Client: The target is a MliC family protein from Neisseria sp. 3986: MKRNLCLTAAAVLVLAACGADQPQTRRLDLGQAAQGYPAETFRCENGATVRVSPAGEDHVRLSLGNAHTRLAAQRAASGNLYTAQQGLFGKPTEWHVKGGEAAFEYTSAAGAAVVTVCRSAD

The starting minibinder is: SLAAVQIEAARELLRYVMSSEDPVDVEEFLRFFRERYSDRFAEAGASEEEFERFAERLARQFRGLIGGYDRYLAAQ

Here is the predicted structure of the unmutated complex.
């Protein structure tokens, strides 16, 4: 029962995938951003300032003031959707980017539901 | 309460706009809102004037996610 060959062969095949190793144009340098690249700043219609940075291949880190959370990429019909069930203040949080703008939904520290639209300030 | 209805409306309109592959036009956006929420705002105690002010604020807030807002604003 020697399955090491399959694992080794799978690893080699992954390294040999030429098209898959190209960085995406909009990748945001996901590994580098997690190590210290600056977050992108957004200003929201409700007056909030939000900072967002890549957090691995399929996550972003979102900060609202001193509160922060990781949001996981989800399937969406358009744009890029990131969610967490226990996000900001332990409540469901959504960040949906489309056309250079973002829909942002969260629950405030006081427990009030918030729905707003945010735009890049950078 | 009125606040609860306003939040529900904002959520539904946002999901409507974000689920469409083509940009939703501002007139369609406002029609969708008015058809679904006129009675509910009235039942929550909003005047007709308060309802229309909220509709305009919602369209302005979502202006970058919908189509035709600048032309709509200029035509007012």
């Amino acid at each position: 029962m020697k399955r090491n060959l399959c694992l080794t062969a799978a690893a080699v095949l992954v390294l040999a995938a030429c098209g898959a190793d190209q960085p995406q144009t909009r990748r945001l340098d996901l590994g580098q951003a997690a190590q210290g690249y600056p977050a992108e700043t957004f200003r929201c219609e409700n007056g909030a300032t939000v900072r967002v940075s890549p957090a691995g291949e399929d996550h972003v880190r979102l900060s609202l003031g001193n509160a922060h959370t990781r949001l996981a990429a989800q399937r969406a019909a358009s744009g890029n959707l990131y969610t967490a069930q226990q996000g900001l203040f332990g409540k469901p949080t959504e960040w949906h980017v489309k056309g250079g703008e973002a829909a942002f939904e969260y629950t405030s520290a006081a427990g009030a539901a918030v729905v707003t639209v945010c735009r890049s300030a950078d | 309460s009125l606040a609860a209805v306003q939040i529900e409306a904002a959520r539904e309109l946002l999901r409507y706009v974000m689920s469409s592959e083509d940009p939703v036009d501002v007139e369609e956006f406002l029609r969708f809102f008015r058809e679904r929420y006129s009675d509910r705002f009235a039942e929550a105690g909003a005047s007709e004037e308060e309802f229309e002010r909220f509709a305009e604020r919602l369209a302005r807030q979502f202006r970058g996610l919908i189509g035709g807002y600048d032309r709509y604003l200029a035509a007012q």

Consultant: Every structure and binding effect here is computed rather than measured.

Client: Would the Gln61Asn/Phe62Leu mutant be preferred over the starting design?

Consultant: No, it is predicted to bind far worse, with no reliable placement on the target. In the binder's third helix, Gln61 lies against target Glu45 and Val117 and makes a backbone hydrogen bond to Arg119, while Phe62 also covers Val117. Smaller side chains may fall short, though neither swap is isolated.

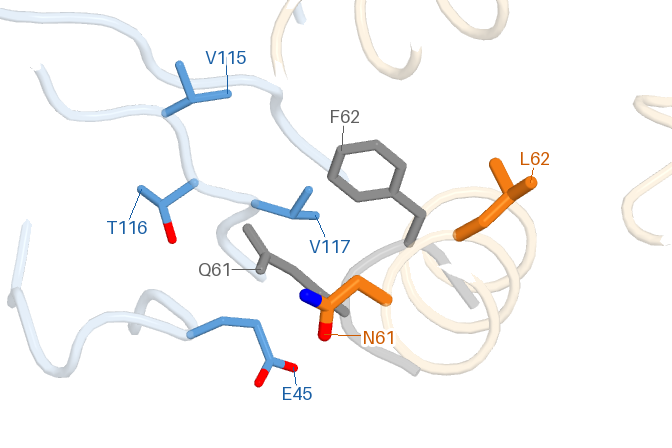
Gln61Asn/Phe62Leu overlaid on the earlier pose near target Glu45 and Val117, with old side chains gray, new ones orange and target residues blue. The close-ups each come from a single predicted structure, whose polar contacts are dashed; the text goes by what most predictions agree on, which may be fewer bonds.

Client: Any binding benefit from Arg11Val?

Consultant: None, it's a predicted liability. Arg11, in the first helix, forms a salt bridge with target Glu105 and rests on Val115. Short, uncharged valine hardly reaches either, and binder Ile7 loses target Ala113. Charge and reach both seem to matter.

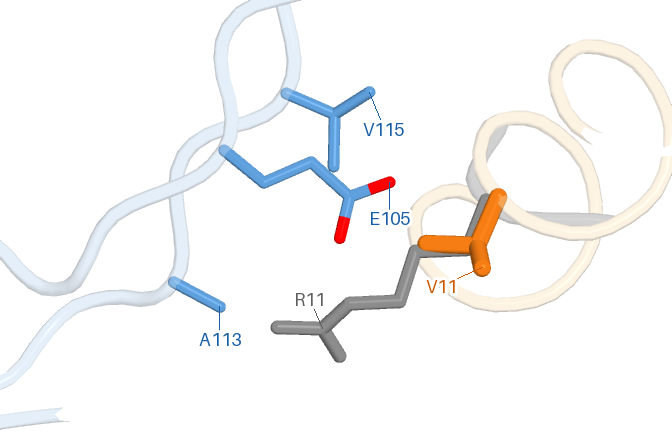
Arg11Val with target Glu105, Ala113 and Val115.

Client: Is Arg11Phe/Arg63Tyr bad news for binding?

Consultant: Yes, predicted binding suffers badly, and no dependable pose emerges. Neutral rings cannot replace the salt bridges from Arg11 to target Glu105 and from loop residue Arg63 to target Glu45. Removing Arg63's charge from beside target Arg119 apparently doesn't compensate.

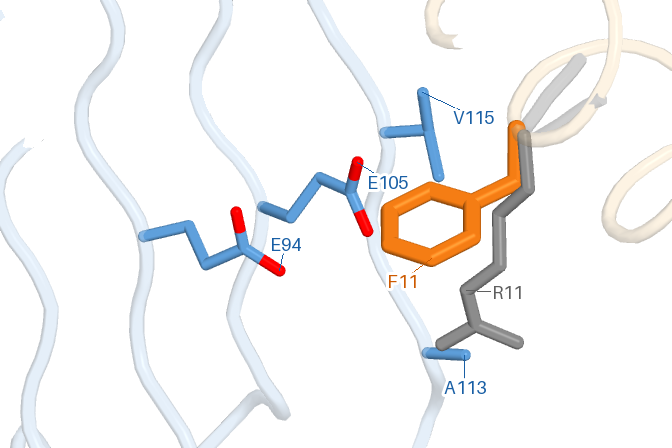
Arg11Phe overlaid on the earlier pose near target Glu105 and Val115.

Client: Would Arg11Asn/Phe62Tyr engage the target better than the baseline?

Consultant: No, the baseline is strongly favored, and the mutant's modelled position is uncertain. Asparagine cannot form the salt bridge to target Glu105, and tyrosine adds a hydroxyl to the ring covering hydrophobic Val117. Either could contribute.

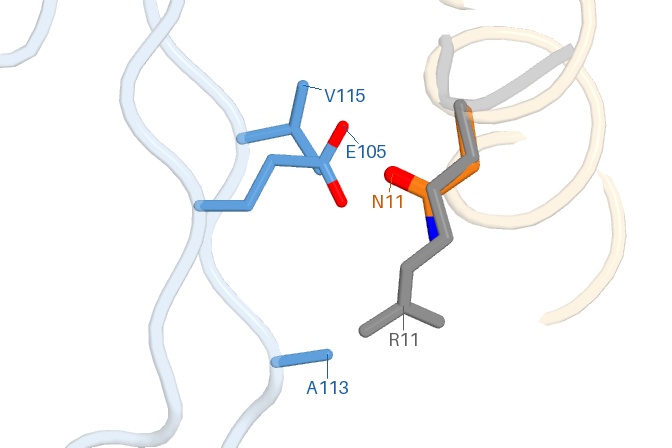
Arg11Asn with target Glu105 and Val115.

Client: Any gain from Ser20Asp/Gln61Phe?

Consultant: None. It's a large predicted loss, without a trustworthy pose. Ser20, in the loop after the first helix, bonds through its backbone to target Lys98. Aspartate could alter that loop, or phenylalanine could fit poorly where Gln61 meets target Glu45.

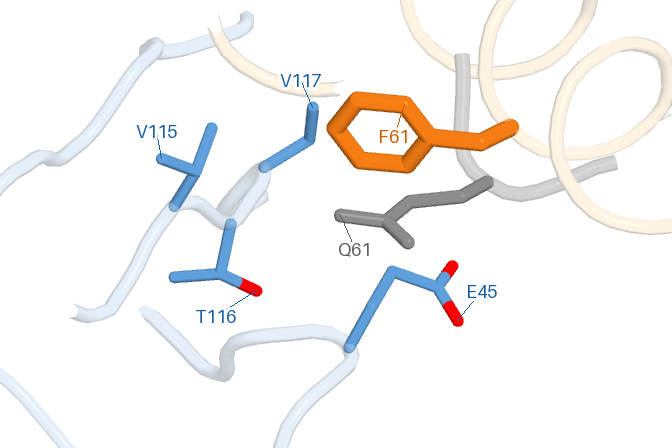
Gln61Phe overlaid on the earlier pose near target Glu45 and Val117.

Client: Does Leu14Phe hurt binding?

Consultant: Yes, modelled binding suffers. Leu14, in the first helix, sits on target Ala103 and Glu105. The ring keeps Ala103 but moves onto Val115, Thr116 and Val117, while binder Val17 loses its backbone hydrogen bond to target Lys98. The extra bulk may unseat the helix.

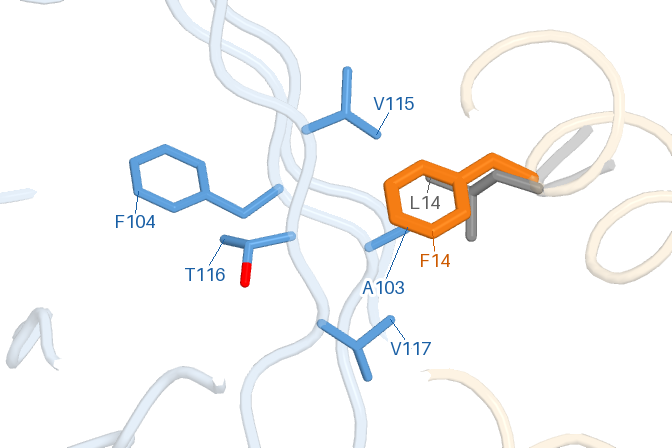
Leu14Phe near target Ala103, Val115 and Val117, with the old binder overlaid on the new pose.

Client: Would Glu21Asp be preferred over the baseline?

Consultant: Yes, it is predicted to bind better and becomes the baseline. Loop residue Glu21 only grazes target Ala77, whereas Asp21 hydrogen-bonds to Ser78. A backbone bond to Ser78 also passes from binder Met18 to Ser20. The shorter acid seems better placed against this target loop.

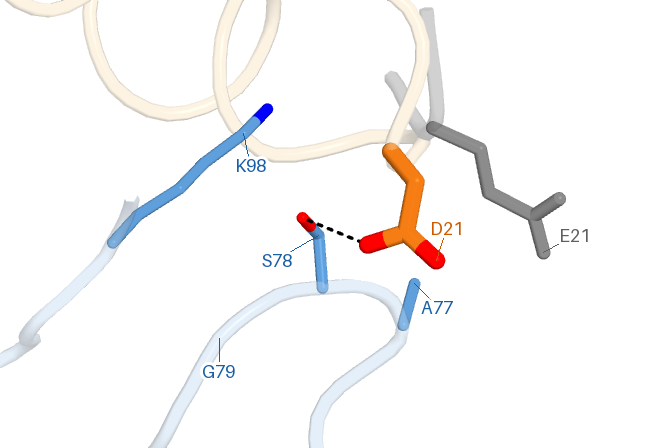
Glu21Asp with target Ala77, Ser78 and Lys98.

Client: Any benefit from Ile7Asn/Leu14Gln?

Consultant: None, it's a severe predicted liability, leaving no credible pose. Ile7 rests on target Ala113 and Leu14 on Ala103. Polar amides probably suit these nonpolar strand positions poorly, although I can't divide the blame.

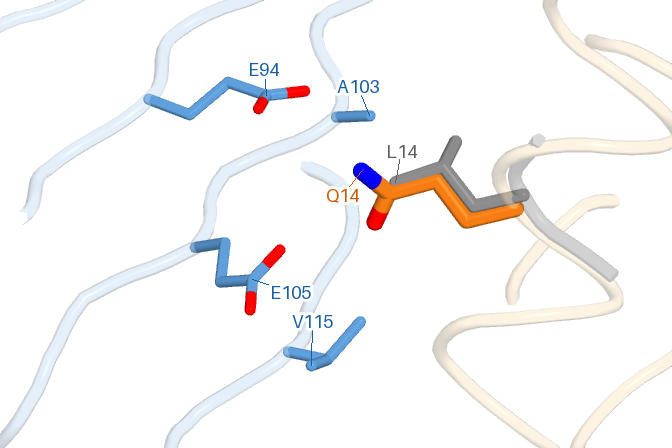
Leu14Gln with target Ala103, Glu105 and Val115.

Client: Is Ser20Asn bad news?

Consultant: Yes, predicted binding drops. Ser20 makes backbone hydrogen bonds to target Ser78 and Lys98, and Asn20 keeps only the latter. Binder Val17 also loses its bond to Lys98. Since these are backbone contacts, the swap may act through the loop's shape.

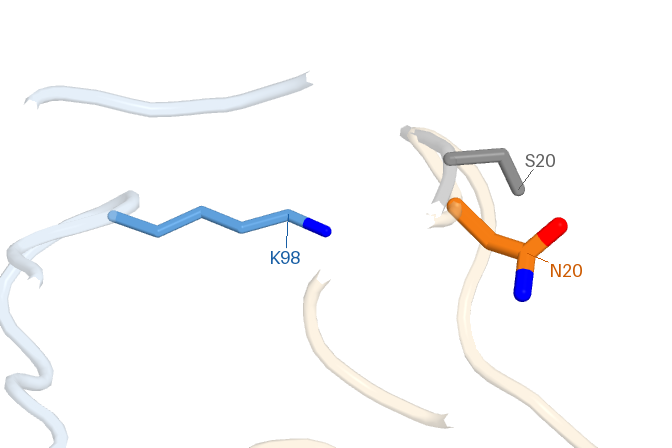
Ser20Asn near target Lys98, with the old binder overlaid on the new pose.

Client: Would Gln61Arg beat the baseline?

Consultant: No, the baseline is expected to bind better. Arginine stays against target Glu45 without forming a salt bridge, and trades the backbone bond to Arg119 for a bond to Val115's backbone. Binder Met18 regains target Ser78, but Asp21 loses it and Leu65 leaves target Lys98. Those distant losses may outweigh the gains.

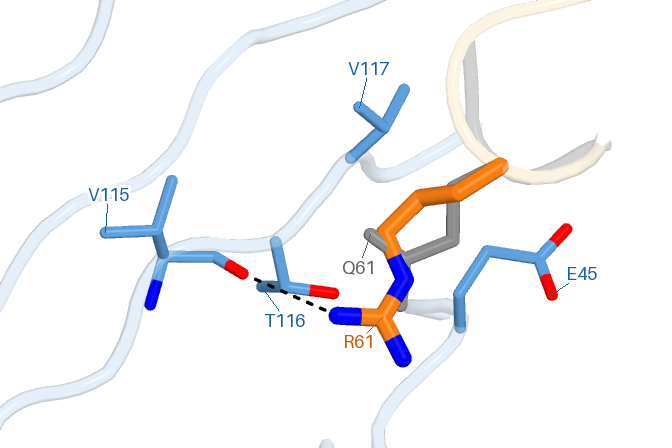
Gln61Arg with target Glu45, Val115 and Val117.

Client: Any advantage in Val17Pro?

Consultant: None. Predicted binding falls sharply, and the pose is unreliable. Val17 makes a backbone hydrogen bond to target Lys98. Proline lacks an amide hydrogen and probably distorts the end of the first helix.

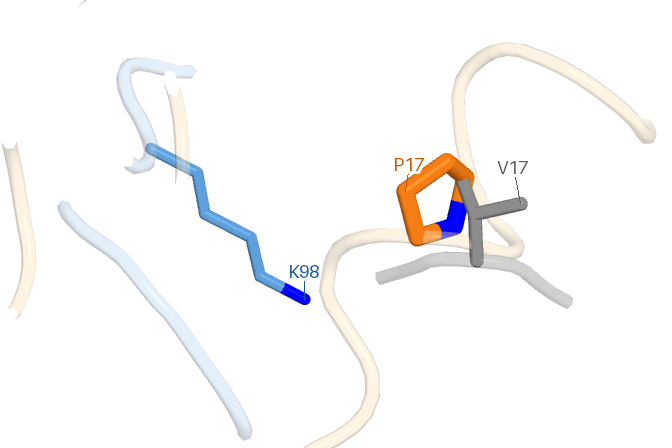
Val17Pro overlaid on the earlier pose near target Lys98.

Client: Is Ile7Val/Leu65Val bad for binding?

Consultant: No, good news: predicted binding rises, and both swaps join the baseline. Val7 keeps target Ala113, while Val65, in the loop after the third helix, keeps Glu101 and Val117 but releases Lys98. Binder Met18 gains packing on target Ala103 and a backbone bond to Lys98, although Val17, Ser20 and Asp21 each lose a hydrogen bond. Smaller nonpolar side chains may let the helix settle better, but neither swap can take the credit alone.

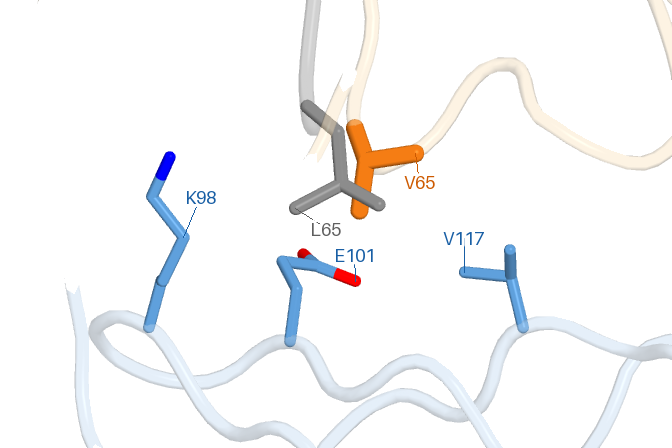
Leu65Val with target Lys98, Glu101 and Val117.

Client: Would Met18Lys/Gly64Met be preferred?

Consultant: No, it is predicted to bind far worse, with no convincing placement. Met18 nestles among target His96, Lys98 and Ala103, so lysine would bring like charges together. Gly64 only brushes target Glu101, but methionine could strain its loop.

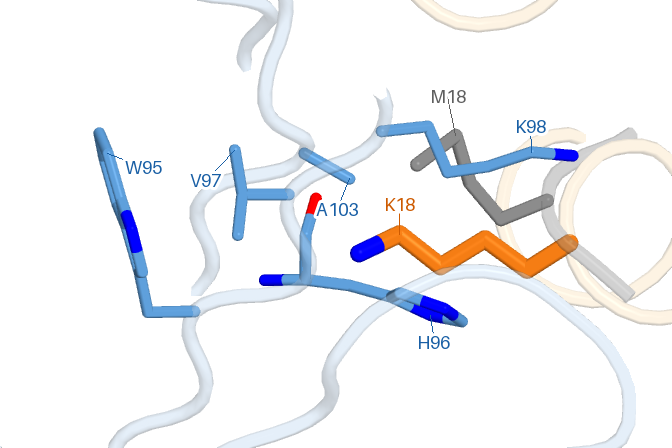
Met18Lys overlaid on the earlier pose near target His96, Lys98 and Ala103.

Client: Any benefit from Arg11Tyr/Arg60Tyr?

Consultant: None, it's a major predicted liability with an uncertain pose. Arg60, in the third helix, has no consistent target contact in this baseline. Losing Arg11's salt bridge to target Glu105 is the likelier cause, though Arg60Tyr may contribute.

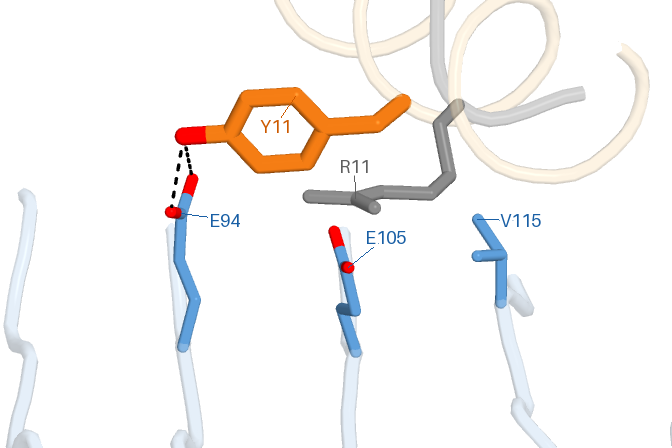
Arg11Tyr with target Glu94, Glu105 and Val115.

Client: Is Arg11Trp by itself bad news?

Consultant: Yes, predicted binding suffers greatly, and no reliable pose remains. Tryptophan might cover target Val115 but offers Glu105 no countercharge. Small, polar and aromatic replacements have all appeared in weaker mutants, which points to the positive charge.

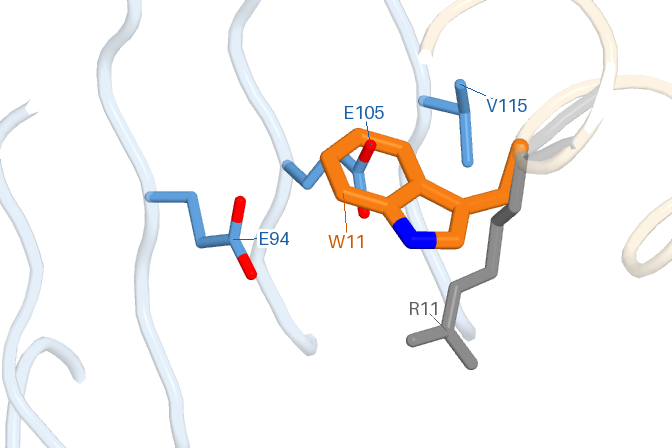
Arg11Trp overlaid on the earlier pose near target Glu105 and Val115.

Client: Would Ser20Asn be preferred over the current baseline?

Consultant: Yes, this time it is predicted to bind better and is carried forward. Asn20 keeps the backbone bond to target Lys98, the pose shifts, and binder Asp21 regains target Ser78. With Val7 and Val65 present, Ser20 has no bond to Ser78 left to lose, which may explain the reversal.

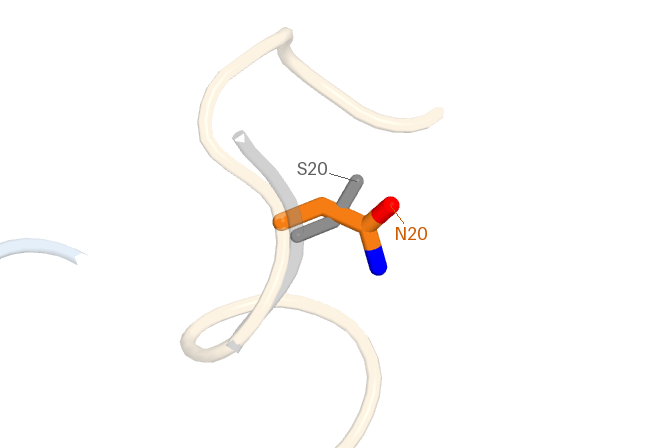
Ser20Asn with the old binder overlaid on the new pose and no target residue near enough to draw.

Client: Any gain from Ser19Thr?

Consultant: None, it's a large predicted loss. Ser19, ending the first helix, skims target Ala77 and Ser78, and threonine also skims His96. The pose shifts, binder Arg11 gains packing on target Glu105, and Asp21 loses target Ser78. The added methyl may displace the loop, but the contacts don't fully explain so large a drop.

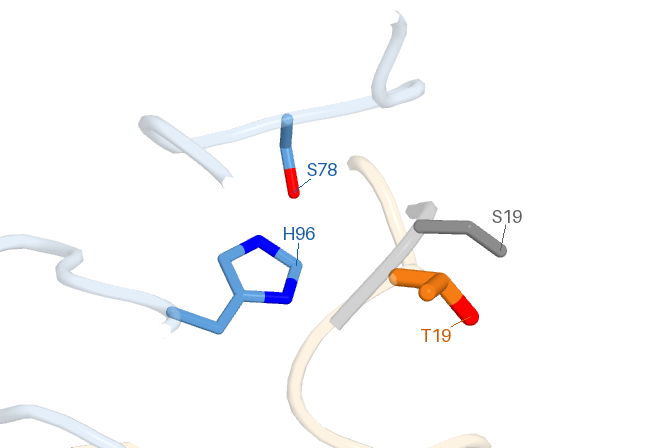
Ser19Thr with target Ser78 and His96.

Client: Which design comes out best overall?

Consultant: Ile7Val/Ser20Asn/Glu21Asp/Leu65Val has a confidently modelled interface and is predicted to bind far better than the start: SLAAVQVEAARELLRYVMSNDDPVDVEEFLRFFRERYSDRFAEAGASEEEFERFAERLARQFRGVIGGYDRYLAAQ

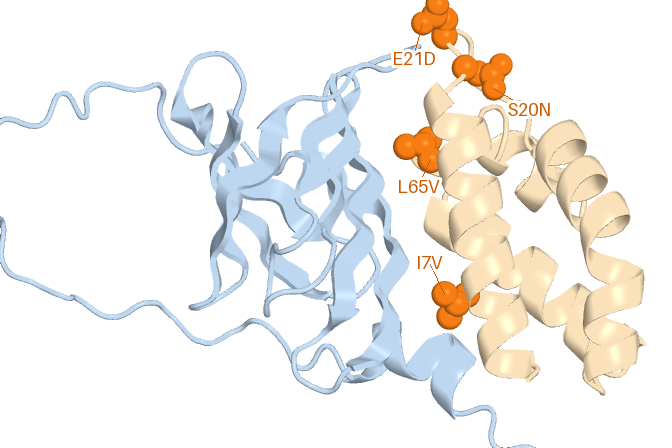
The final complex, with the target pale blue, the binder pale orange and changed side chains as orange spheres.

Client: So what does this target want from a binder?

Consultant: The predictions favor a helix laid across its strands, with binder Arg11 and Arg15 pairing with target Glu105, and Arg15 also with Glu94. Modestly sized nonpolar side chains supply the packing: binder Val7 on target Ala113, Ala10 on Val115, Leu14 on Ala103, Val115 and Val117, and Met18 beside His96 and Lys98.

In the following loop, they favor binder Asp21 reaching target Ser78 and, depending on context, Asn20 with its backbone bonded to Lys98. Further along, binder Phe62 and Val65 cover target Val117, Arg60 and Arg63 pair with Glu45, and Arg57 rests on Leu7.

On the binder, they argue against removing Arg11's charge, or placing phenylalanine at 14, proline at 17, threonine at 19 or arginine at 61. Polar or charged replacements at 7, 14 and 18 also look unfavorable, though that evidence comes only from paired swaps.